Mutants of a minibinder against ribosomal protein uL18

The target is bacterial large ribosomal subunit protein uL18.

Target sequence: MKKQEEKRLRLVVFRSNKYISAQIVDDEKQLTLVGVSEKDLAKNKEKATKSARAALVGEILAAKALKKGLKKIRFDRRGYRYHGRIKALAEAARKGGLDF

Starting binder sequence: MSERELISIIINLQNIYNRIKRRVERHKREARRERDGEERRALEDYIDNLEDILDDIQDDIMDYRRELRRVRAQ

Folding the sequences together gives this model.
Amino acid sequence: MKKQEEKRLRLVVFRSNKYISAQIVDDEKQLTLVGVSEKDLAKNKEKATKSARAALVGEILAAKALKKGLKKIRFDRRGYRYHGRIKALAEAARKGGLDF
Amino acid sequence: MSERELISIIINLQNIYNRIKRRVERHKREARRERDGEERRALEDYIDNLEDILDDIQDDIMDYRRELRRVRAQ
Repeated sequence: MKKQEEKRLRLVVFRSNKYISAQIVDDEKQLTLVGVSEKDLAKNKEKATKSARAALVGEILAAKALKKGLKKIRFDRRGYRYHGRIKALAEAARKGGLDF
Repeated sequence: MSERELISIIINLQNIYNRIKRRVERHKREARRERDGEERRALEDYIDNLEDILDDIQDDIMDYRRELRRVRAQ
């Protein structure tokens, strides 16, 4: 590490009754670096549980983040409780290699 | 990037790939059982989206494996 940016990027989640999505944002640059939306993935099909679909979002987000060399993040649950779909997404992202 | 870091990334991507691949195989079985043509086509489109994601992950894995070989040859 050669710089003062040990800052954690922010993994922010968005949840509706039907779908969940997540982004990794750099708050200093005001940029979204990667994002995944369940709605865009699951057109017209709800064959898996909401938690299983949330886990999928977390897995894909982790893969996209690793492609860009992003690893250390701060999880932002945006006032949602850490359970259900929020937990499933977060645990899958952590299992995929994100550090939070 | 160090050899250790490259190995870690490759393992993580492979695990993600494998989990998504298993979902795809499950959905393919589901599509074969679906009698409604419109429902089957919608499920096949979803499968196609997931397979595109798998292709991207595979490309990334191959790129990191190439880099790992380069680092090890030094």

All structures and effects on binding described here come from comparing computed predictions, and none has been measured.

Does I16S improve binding, or is it a liability? It's predicted to be a liability. In the starting design, which is the first parent sequence, I16 on the binder's first helix nestles among target E59, A62, A63 and G96. Serine is small and polar, so it probably leaves this largely nonpolar patch uncovered, and the mutant cannot be placed reliably on the target.

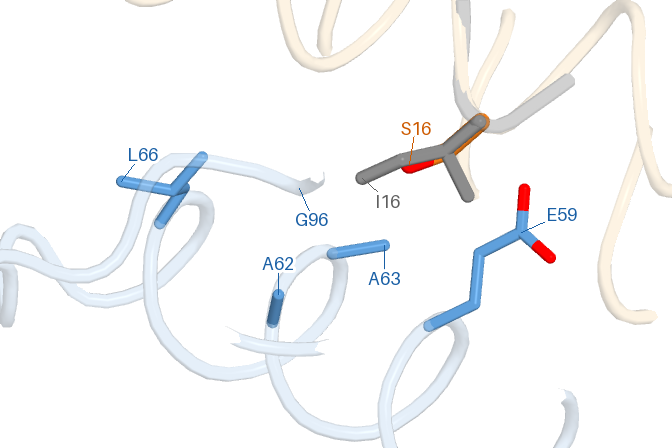
I16S beside target E59, A62, A63, L66 and G96, with the old side chain gray, the new one orange and the target's residues blue. The close-ups each come from a single predicted structure, whose polar contacts are dashed; the description keeps to bonds found in a majority of the models.

Is the effect of L13I/R19K on affinity positive, negative, or null? Negative, by prediction. On the binder's first helix, L13 rests against target A63 and L66, while R19 touches target K95 and forms a salt bridge with target E59. The mutant's binding position is uncertain. Both mutations keep the chemical class, so shape or reach may matter, but their effects cannot be separated.

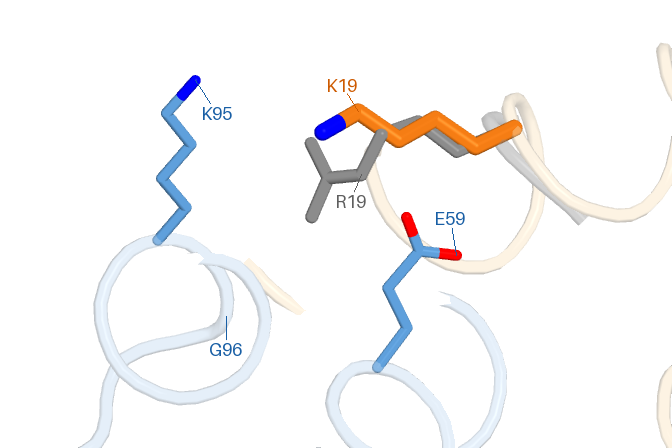
R19K with target E59, K95 and G96.

Would R19W/E30D hurt how this binder sticks to the target? Yes, it's predicted to hurt. Tryptophan cannot replace the salt bridge from binder R19 to target E59, and no dependable bound arrangement emerges. Binder E30, farther along the first helix, has no stable contact in the parent sequence, which makes R19W the likelier cause, though it is not tested alone.

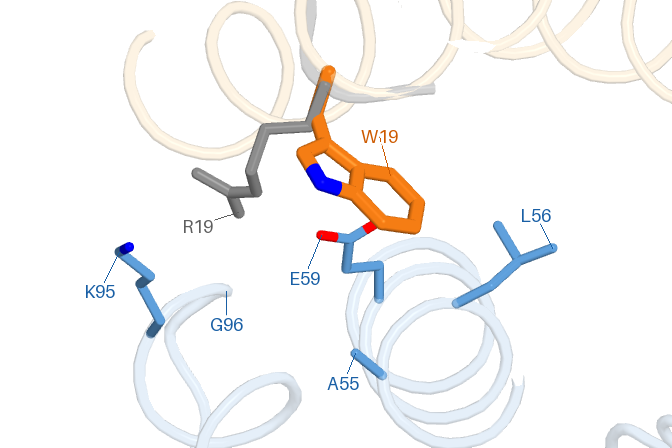
R19W, overlaid on the parent's pose, with target A55, L56, E59, K95 and G96.

Does N12Q/I16F leave binding intact? No, it impairs predicted binding. Binder N12 and I16 both lie against target G96, where the lack of a side chain lets the first helix come close. Both replacements are larger and may crowd this spot, although the modelled complex is too uncertain to show that.

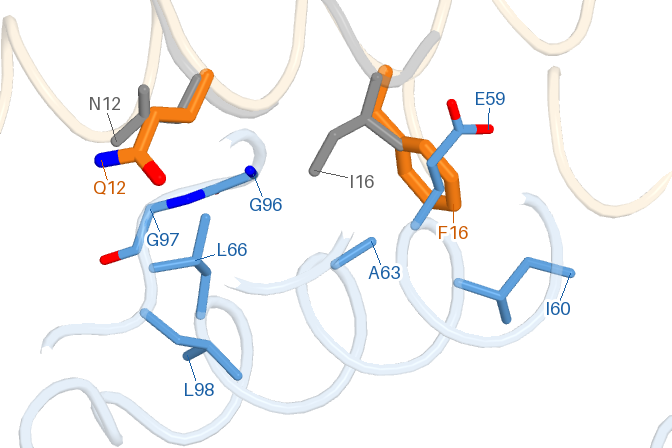
N12Q/I16F, overlaid on the parent's pose, with target residues including E59, A63, L66 and G96.

N12S/D36N: keep or toss, binding-wise? Either, since predicted binding is about the same. Binder N12 sits against target G96, whereas serine only grazes target L66, G96 and G97. Binder loop position 36 makes no lasting contact in either form. New contacts from binder I9 to target L66 and from binder A42 to target N44 may offset the smaller side chain. The parent sequence stays unchanged.

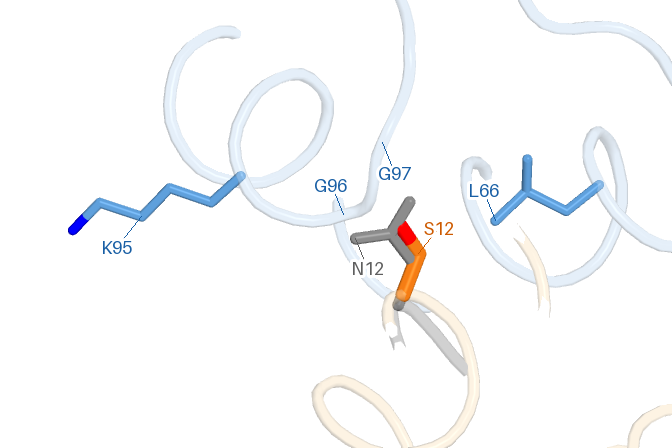
N12S with target L66, K95, G96 and G97.

Does I20R/E30D improve binding, or is it a liability? It's expected to be a liability. I20, on the binder's first helix, makes a hydrophobic contact with target L56, while binder E30 has no steady partner. The mutant finds no convincing position on the target. A charged arginine plausibly suits the leucine surface poorly, though a contribution from E30D cannot be excluded.

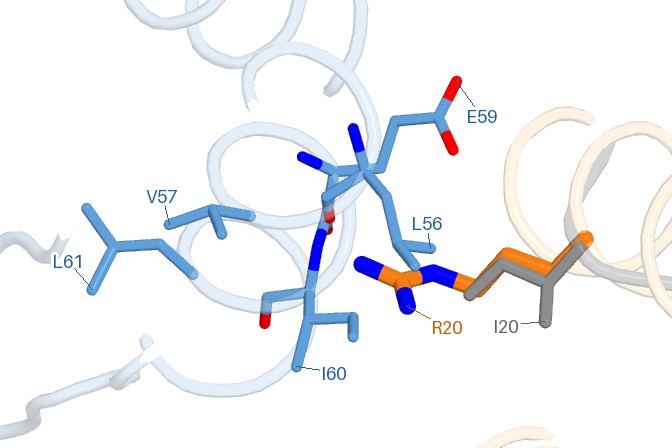
I20R, overlaid on the parent's pose, with target L56, V57, E59, I60 and L61.

Is the effect of I16V/Y46M on affinity positive, negative, or null? The computed effect is negative. Valine offers one carbon less to the patch around target A62 and A63. On the binder's second helix, methionine replaces an aromatic ring that leans on target L41 and A42. Either mutation could loosen the fit, and the mutant's contacts are too uncertain to say which does.

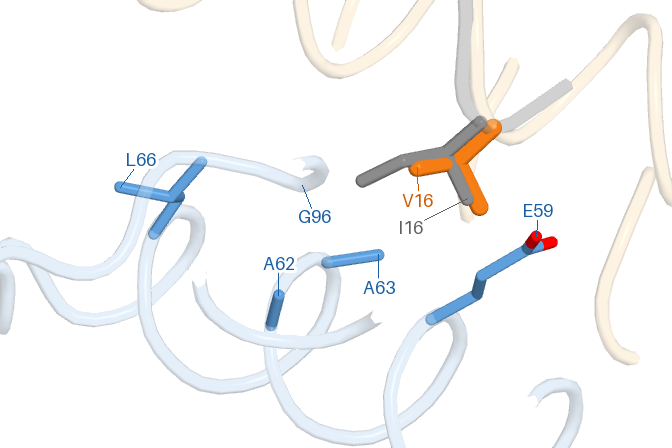
I16V with target E59, A62, A63, L66 and G96.

Would R23M hurt how this binder sticks to the target? Yes, it's predicted to hurt. From the binder's first helix, R23 hydrogen-bonds to the backbone of target A52, lies along target L56 and forms a salt bridge with target E59. Methionine could supply the nonpolar contact but neither polar one, which may be why this mutant has no well-defined binding position.

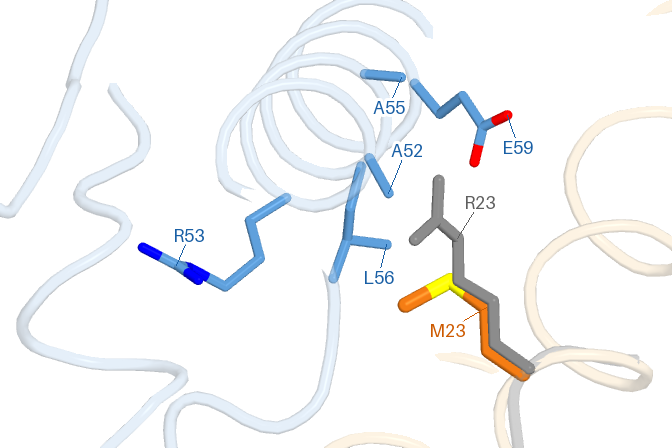
R23M, overlaid on the parent's pose, with target A52, R53, A55, L56 and E59.

Does L50H leave binding intact? No, modelled binding is impaired. L50, on the binder's second helix, joins binder I20 in covering target L56. Histidine is flatter and more polar than leucine and probably fits this hydrophobic cluster badly. The mutant's placement is unreliable, and the starting design remains the parent sequence.

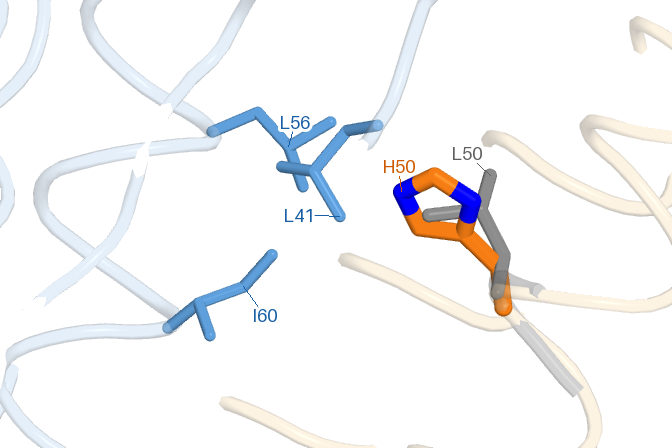
L50H, overlaid on the parent's pose, with target L41, L56 and I60.

D56Q/D60P: keep or toss, binding-wise? Keep; predicted binding improves, and this becomes the parent sequence. On the binder's second helix, D56 has no stable contact, while glutamine brushes target K64 and K67. Proline at binder position 60 touches target K67, as aspartate does.

These local contacts do not explain the gain, especially as proline usually strains a helix. Changes elsewhere hint at a shift in how the binder sits. Binder R23 gives up its polar links to target A52 and E59 for a salt bridge with target E46, which also gains a hydrogen bond with binder H27. Binder N12 reaches target G97, while binder E34 loses its salt bridge with target K47.

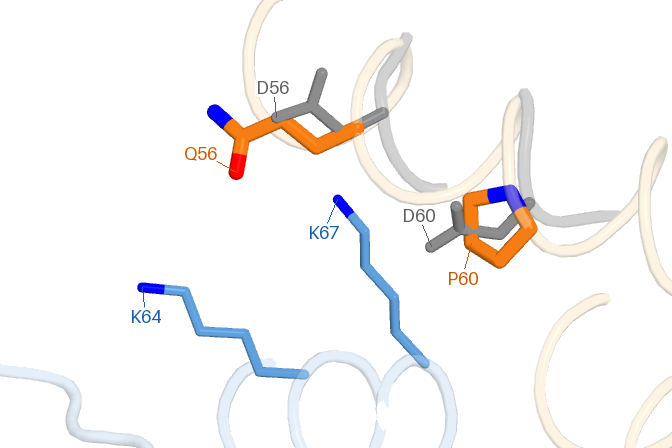
D56Q/D60P with target K64 and K67.

Does I16V/Y64N improve binding, or is it a liability? It's predicted to be a serious liability, and no trustworthy complex results. Valine again trims the binder side chain facing target A62 and A63. Y64, on the binder's second helix, hydrogen-bonds to the backbone of target L66, and asparagine is probably too short to do so. The loss cannot be assigned to either mutation alone.

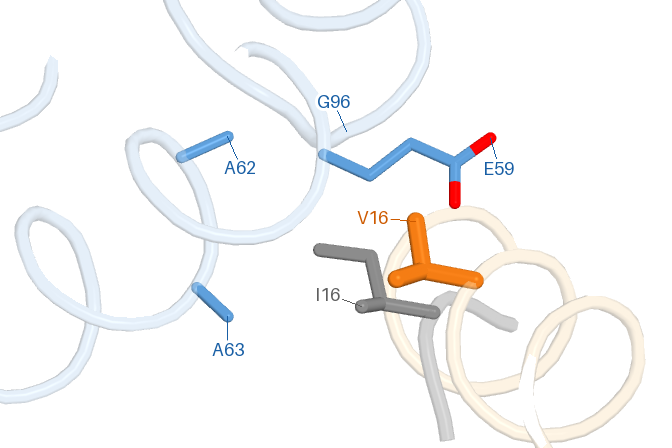
I16V with target E59, A62, A63 and G96.

Is the effect of N12H/L13M on affinity positive, negative, or null? Negative, as modelled. Histidine keeps the contacts of binder N12 with target G96 and G97 and adds a hydrogen bond to the backbone of target K95. Methionine stays on target L66 but trades target A63 for K67, and binder Y46 picks up target K45. Leaving target A63 may cost more than the additions return, though histidine could also be responsible.

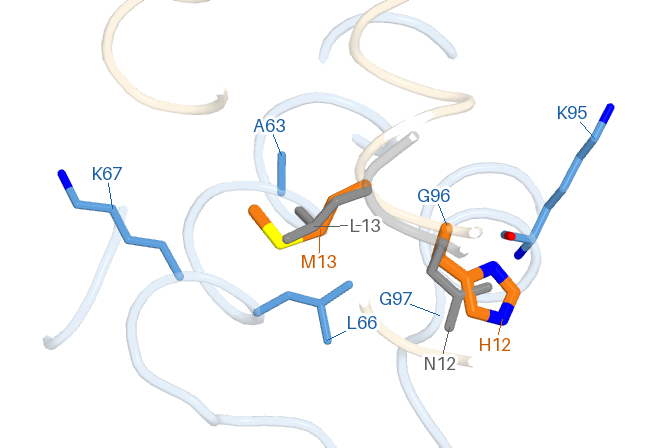
N12H/L13M with target A63, L66, K67, K95, G96 and G97.

Would Y64F hurt how this binder sticks to the target? Yes, it's predicted to hurt a great deal. Phenylalanine lacks only tyrosine's hydroxyl, yet the binder can no longer be positioned with any certainty. This single mutation suggests that the hydrogen bond to the backbone of target L66 is an important anchor, which also fits the result for I16V/Y64N.

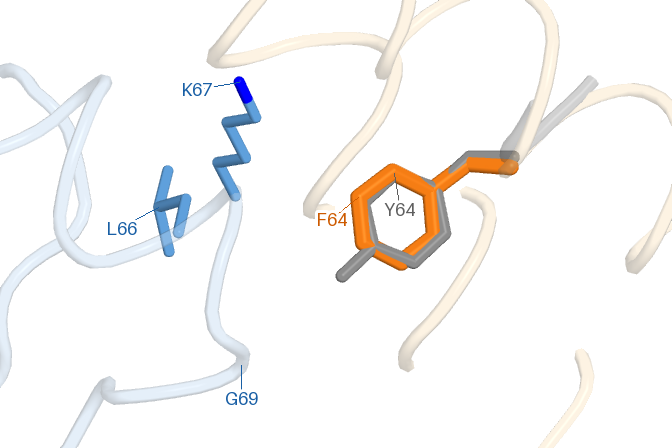
Y64F, overlaid on the parent's pose, with target L66, K67 and G69.

Does P60D leave binding intact? No, it impairs computed binding. With binder Q56 retained, the restored aspartate touches target K67 and forms a salt bridge with it. Binder R23 and Y64 gain hydrogen bonds to the backbone of target A52 and K67, respectively. However, binder N12 loses target G97, and binder H27 loses its hydrogen bond to target E46. In this parent sequence, proline may help through the overall seating of the binder.

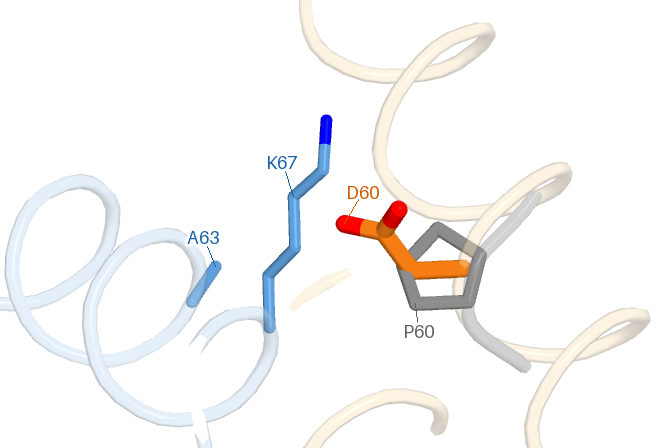
P60D with target A63 and K67.

Y46F: keep or toss, binding-wise? Keep; binding is predicted to improve, and Y46F joins D56Q/D60P in the parent sequence. Before the mutation, binder Y46 touches and hydrogen-bonds to target E46. Phenylalanine keeps that neighbour and also meets target L41 and L56, so losing the hydroxyl seems to let the ring settle against the leucines. Binder E34 regains its salt bridge with target K47, and binder A42 contacts target N44.

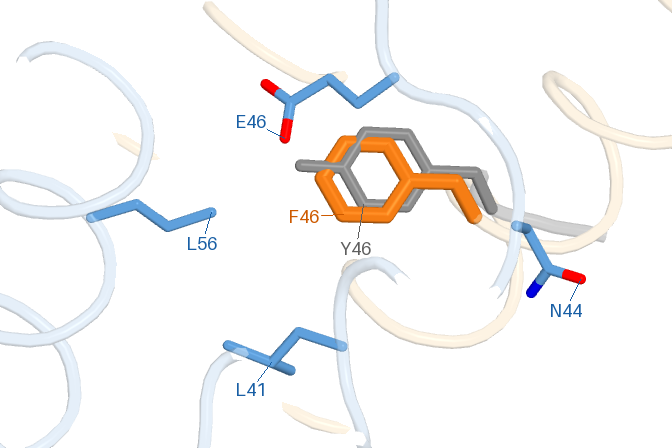
Y46F with target L41, N44, E46 and L56.

With binder F46 in place, does P60D improve binding, or is it a liability? It's a large predicted liability. Aspartate again forms a salt bridge with target K67, but target E46 loses both its salt bridge with binder R23 and its contact with binder F46. As before, a local charge pair comes with losses at distant target E46, which may matter more. The parent sequence keeps P60.

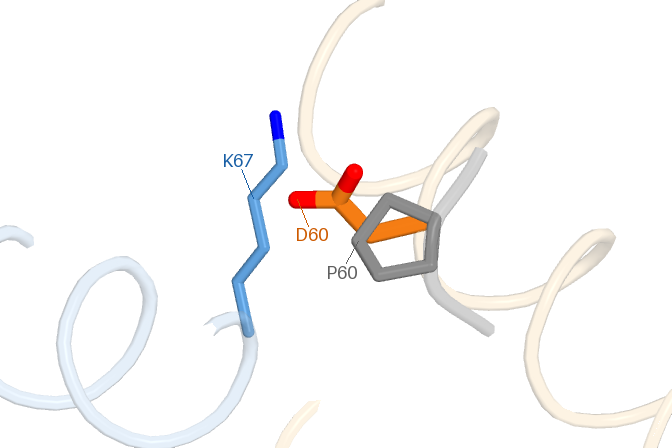
P60D with target K67.

Is the effect of H27L/P60D on affinity positive, negative, or null? Positive, by prediction, and both mutations are carried forward. On the binder's first helix, leucine lies against target E46, as histidine does. Binder D60 touches target K67 without a salt bridge, and binder F46 adds target A42. Only H27L separates this mutant from the previous one, so it accounts for the turnaround. Leucine may steady the helix near target E46, where no contacts are now lost, but the contacts alone do not explain so large a difference.

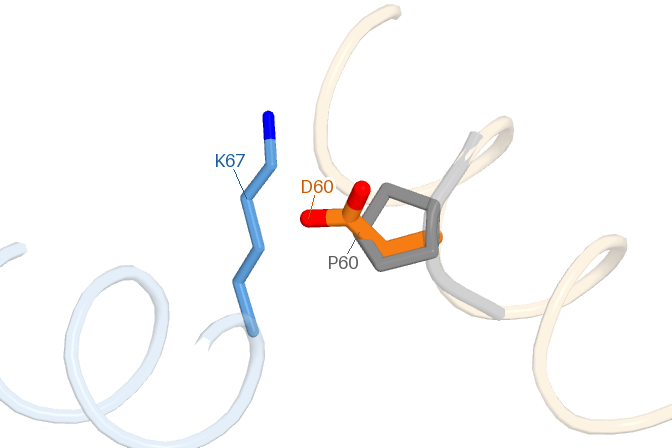
P60D beside target K67.

The best design overall is this H27L/P60D mutant, which differs from the start by H27L/Y46F/D56Q, with position 60 back to aspartate. It is predicted to bind far better than the start, and its interface is modelled with confidence.

Final binder sequence: MSERELISIIINLQNIYNRIKRRVERLKREARRERDGEERRALEDFIDNLEDILDQIQDDIMDYRRELRRVRAQ

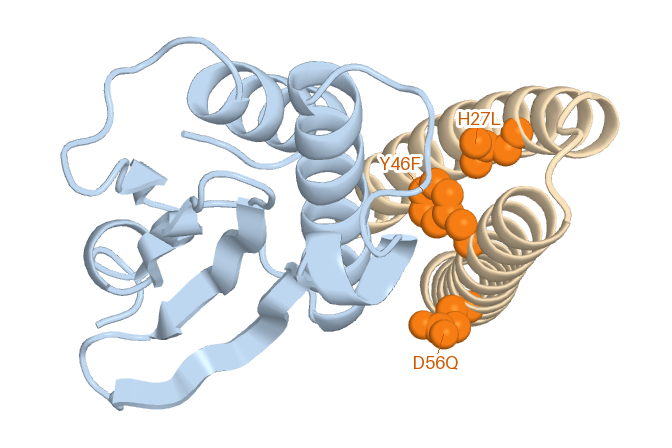
The whole final complex, with the target pale blue, the binder pale orange and the side chains that differ from the start as orange spheres.

The predictions favor a binder that lays closely fitting aliphatic side chains along the target helix bearing L56, I60, A63 and L66. Binder L13, I16, I20 and L50 do this, together with the unmutated I53 and I57. Polar replacements at 16 and 50 each weaken predicted binding. Every pair that alters 13, 16 or 20 also fares worse, so even conservative swaps there look risky.

Around this core, the predictions favor arginine at binder positions 19 and 23, which pair with target E59 and E46, respectively, in the final design. Binder E34 and E39 add salt bridges to target K47 and K45, though neither is tested by mutation. The two aromatic positions have different needs. Binder position 64 prefers tyrosine, whose hydroxyl reaches the backbone of target L66 and K67, while position 46 prefers phenylalanine, set against target L41 and L56.

Binder position 60 depends on context. Proline is favored over aspartate while position 27 is histidine, but aspartate does well alongside L27, and L27 with P60 is untested. Binder Q56 is retained without any isolated evidence of benefit. Position 12 appears to tolerate serine, whereas larger residues there occur only in pairs that fare worse. The predictions argue against making the core polar, removing either interface arginine or the Y64 hydroxyl, and assuming that an added salt bridge or hydrogen bond makes a better binder.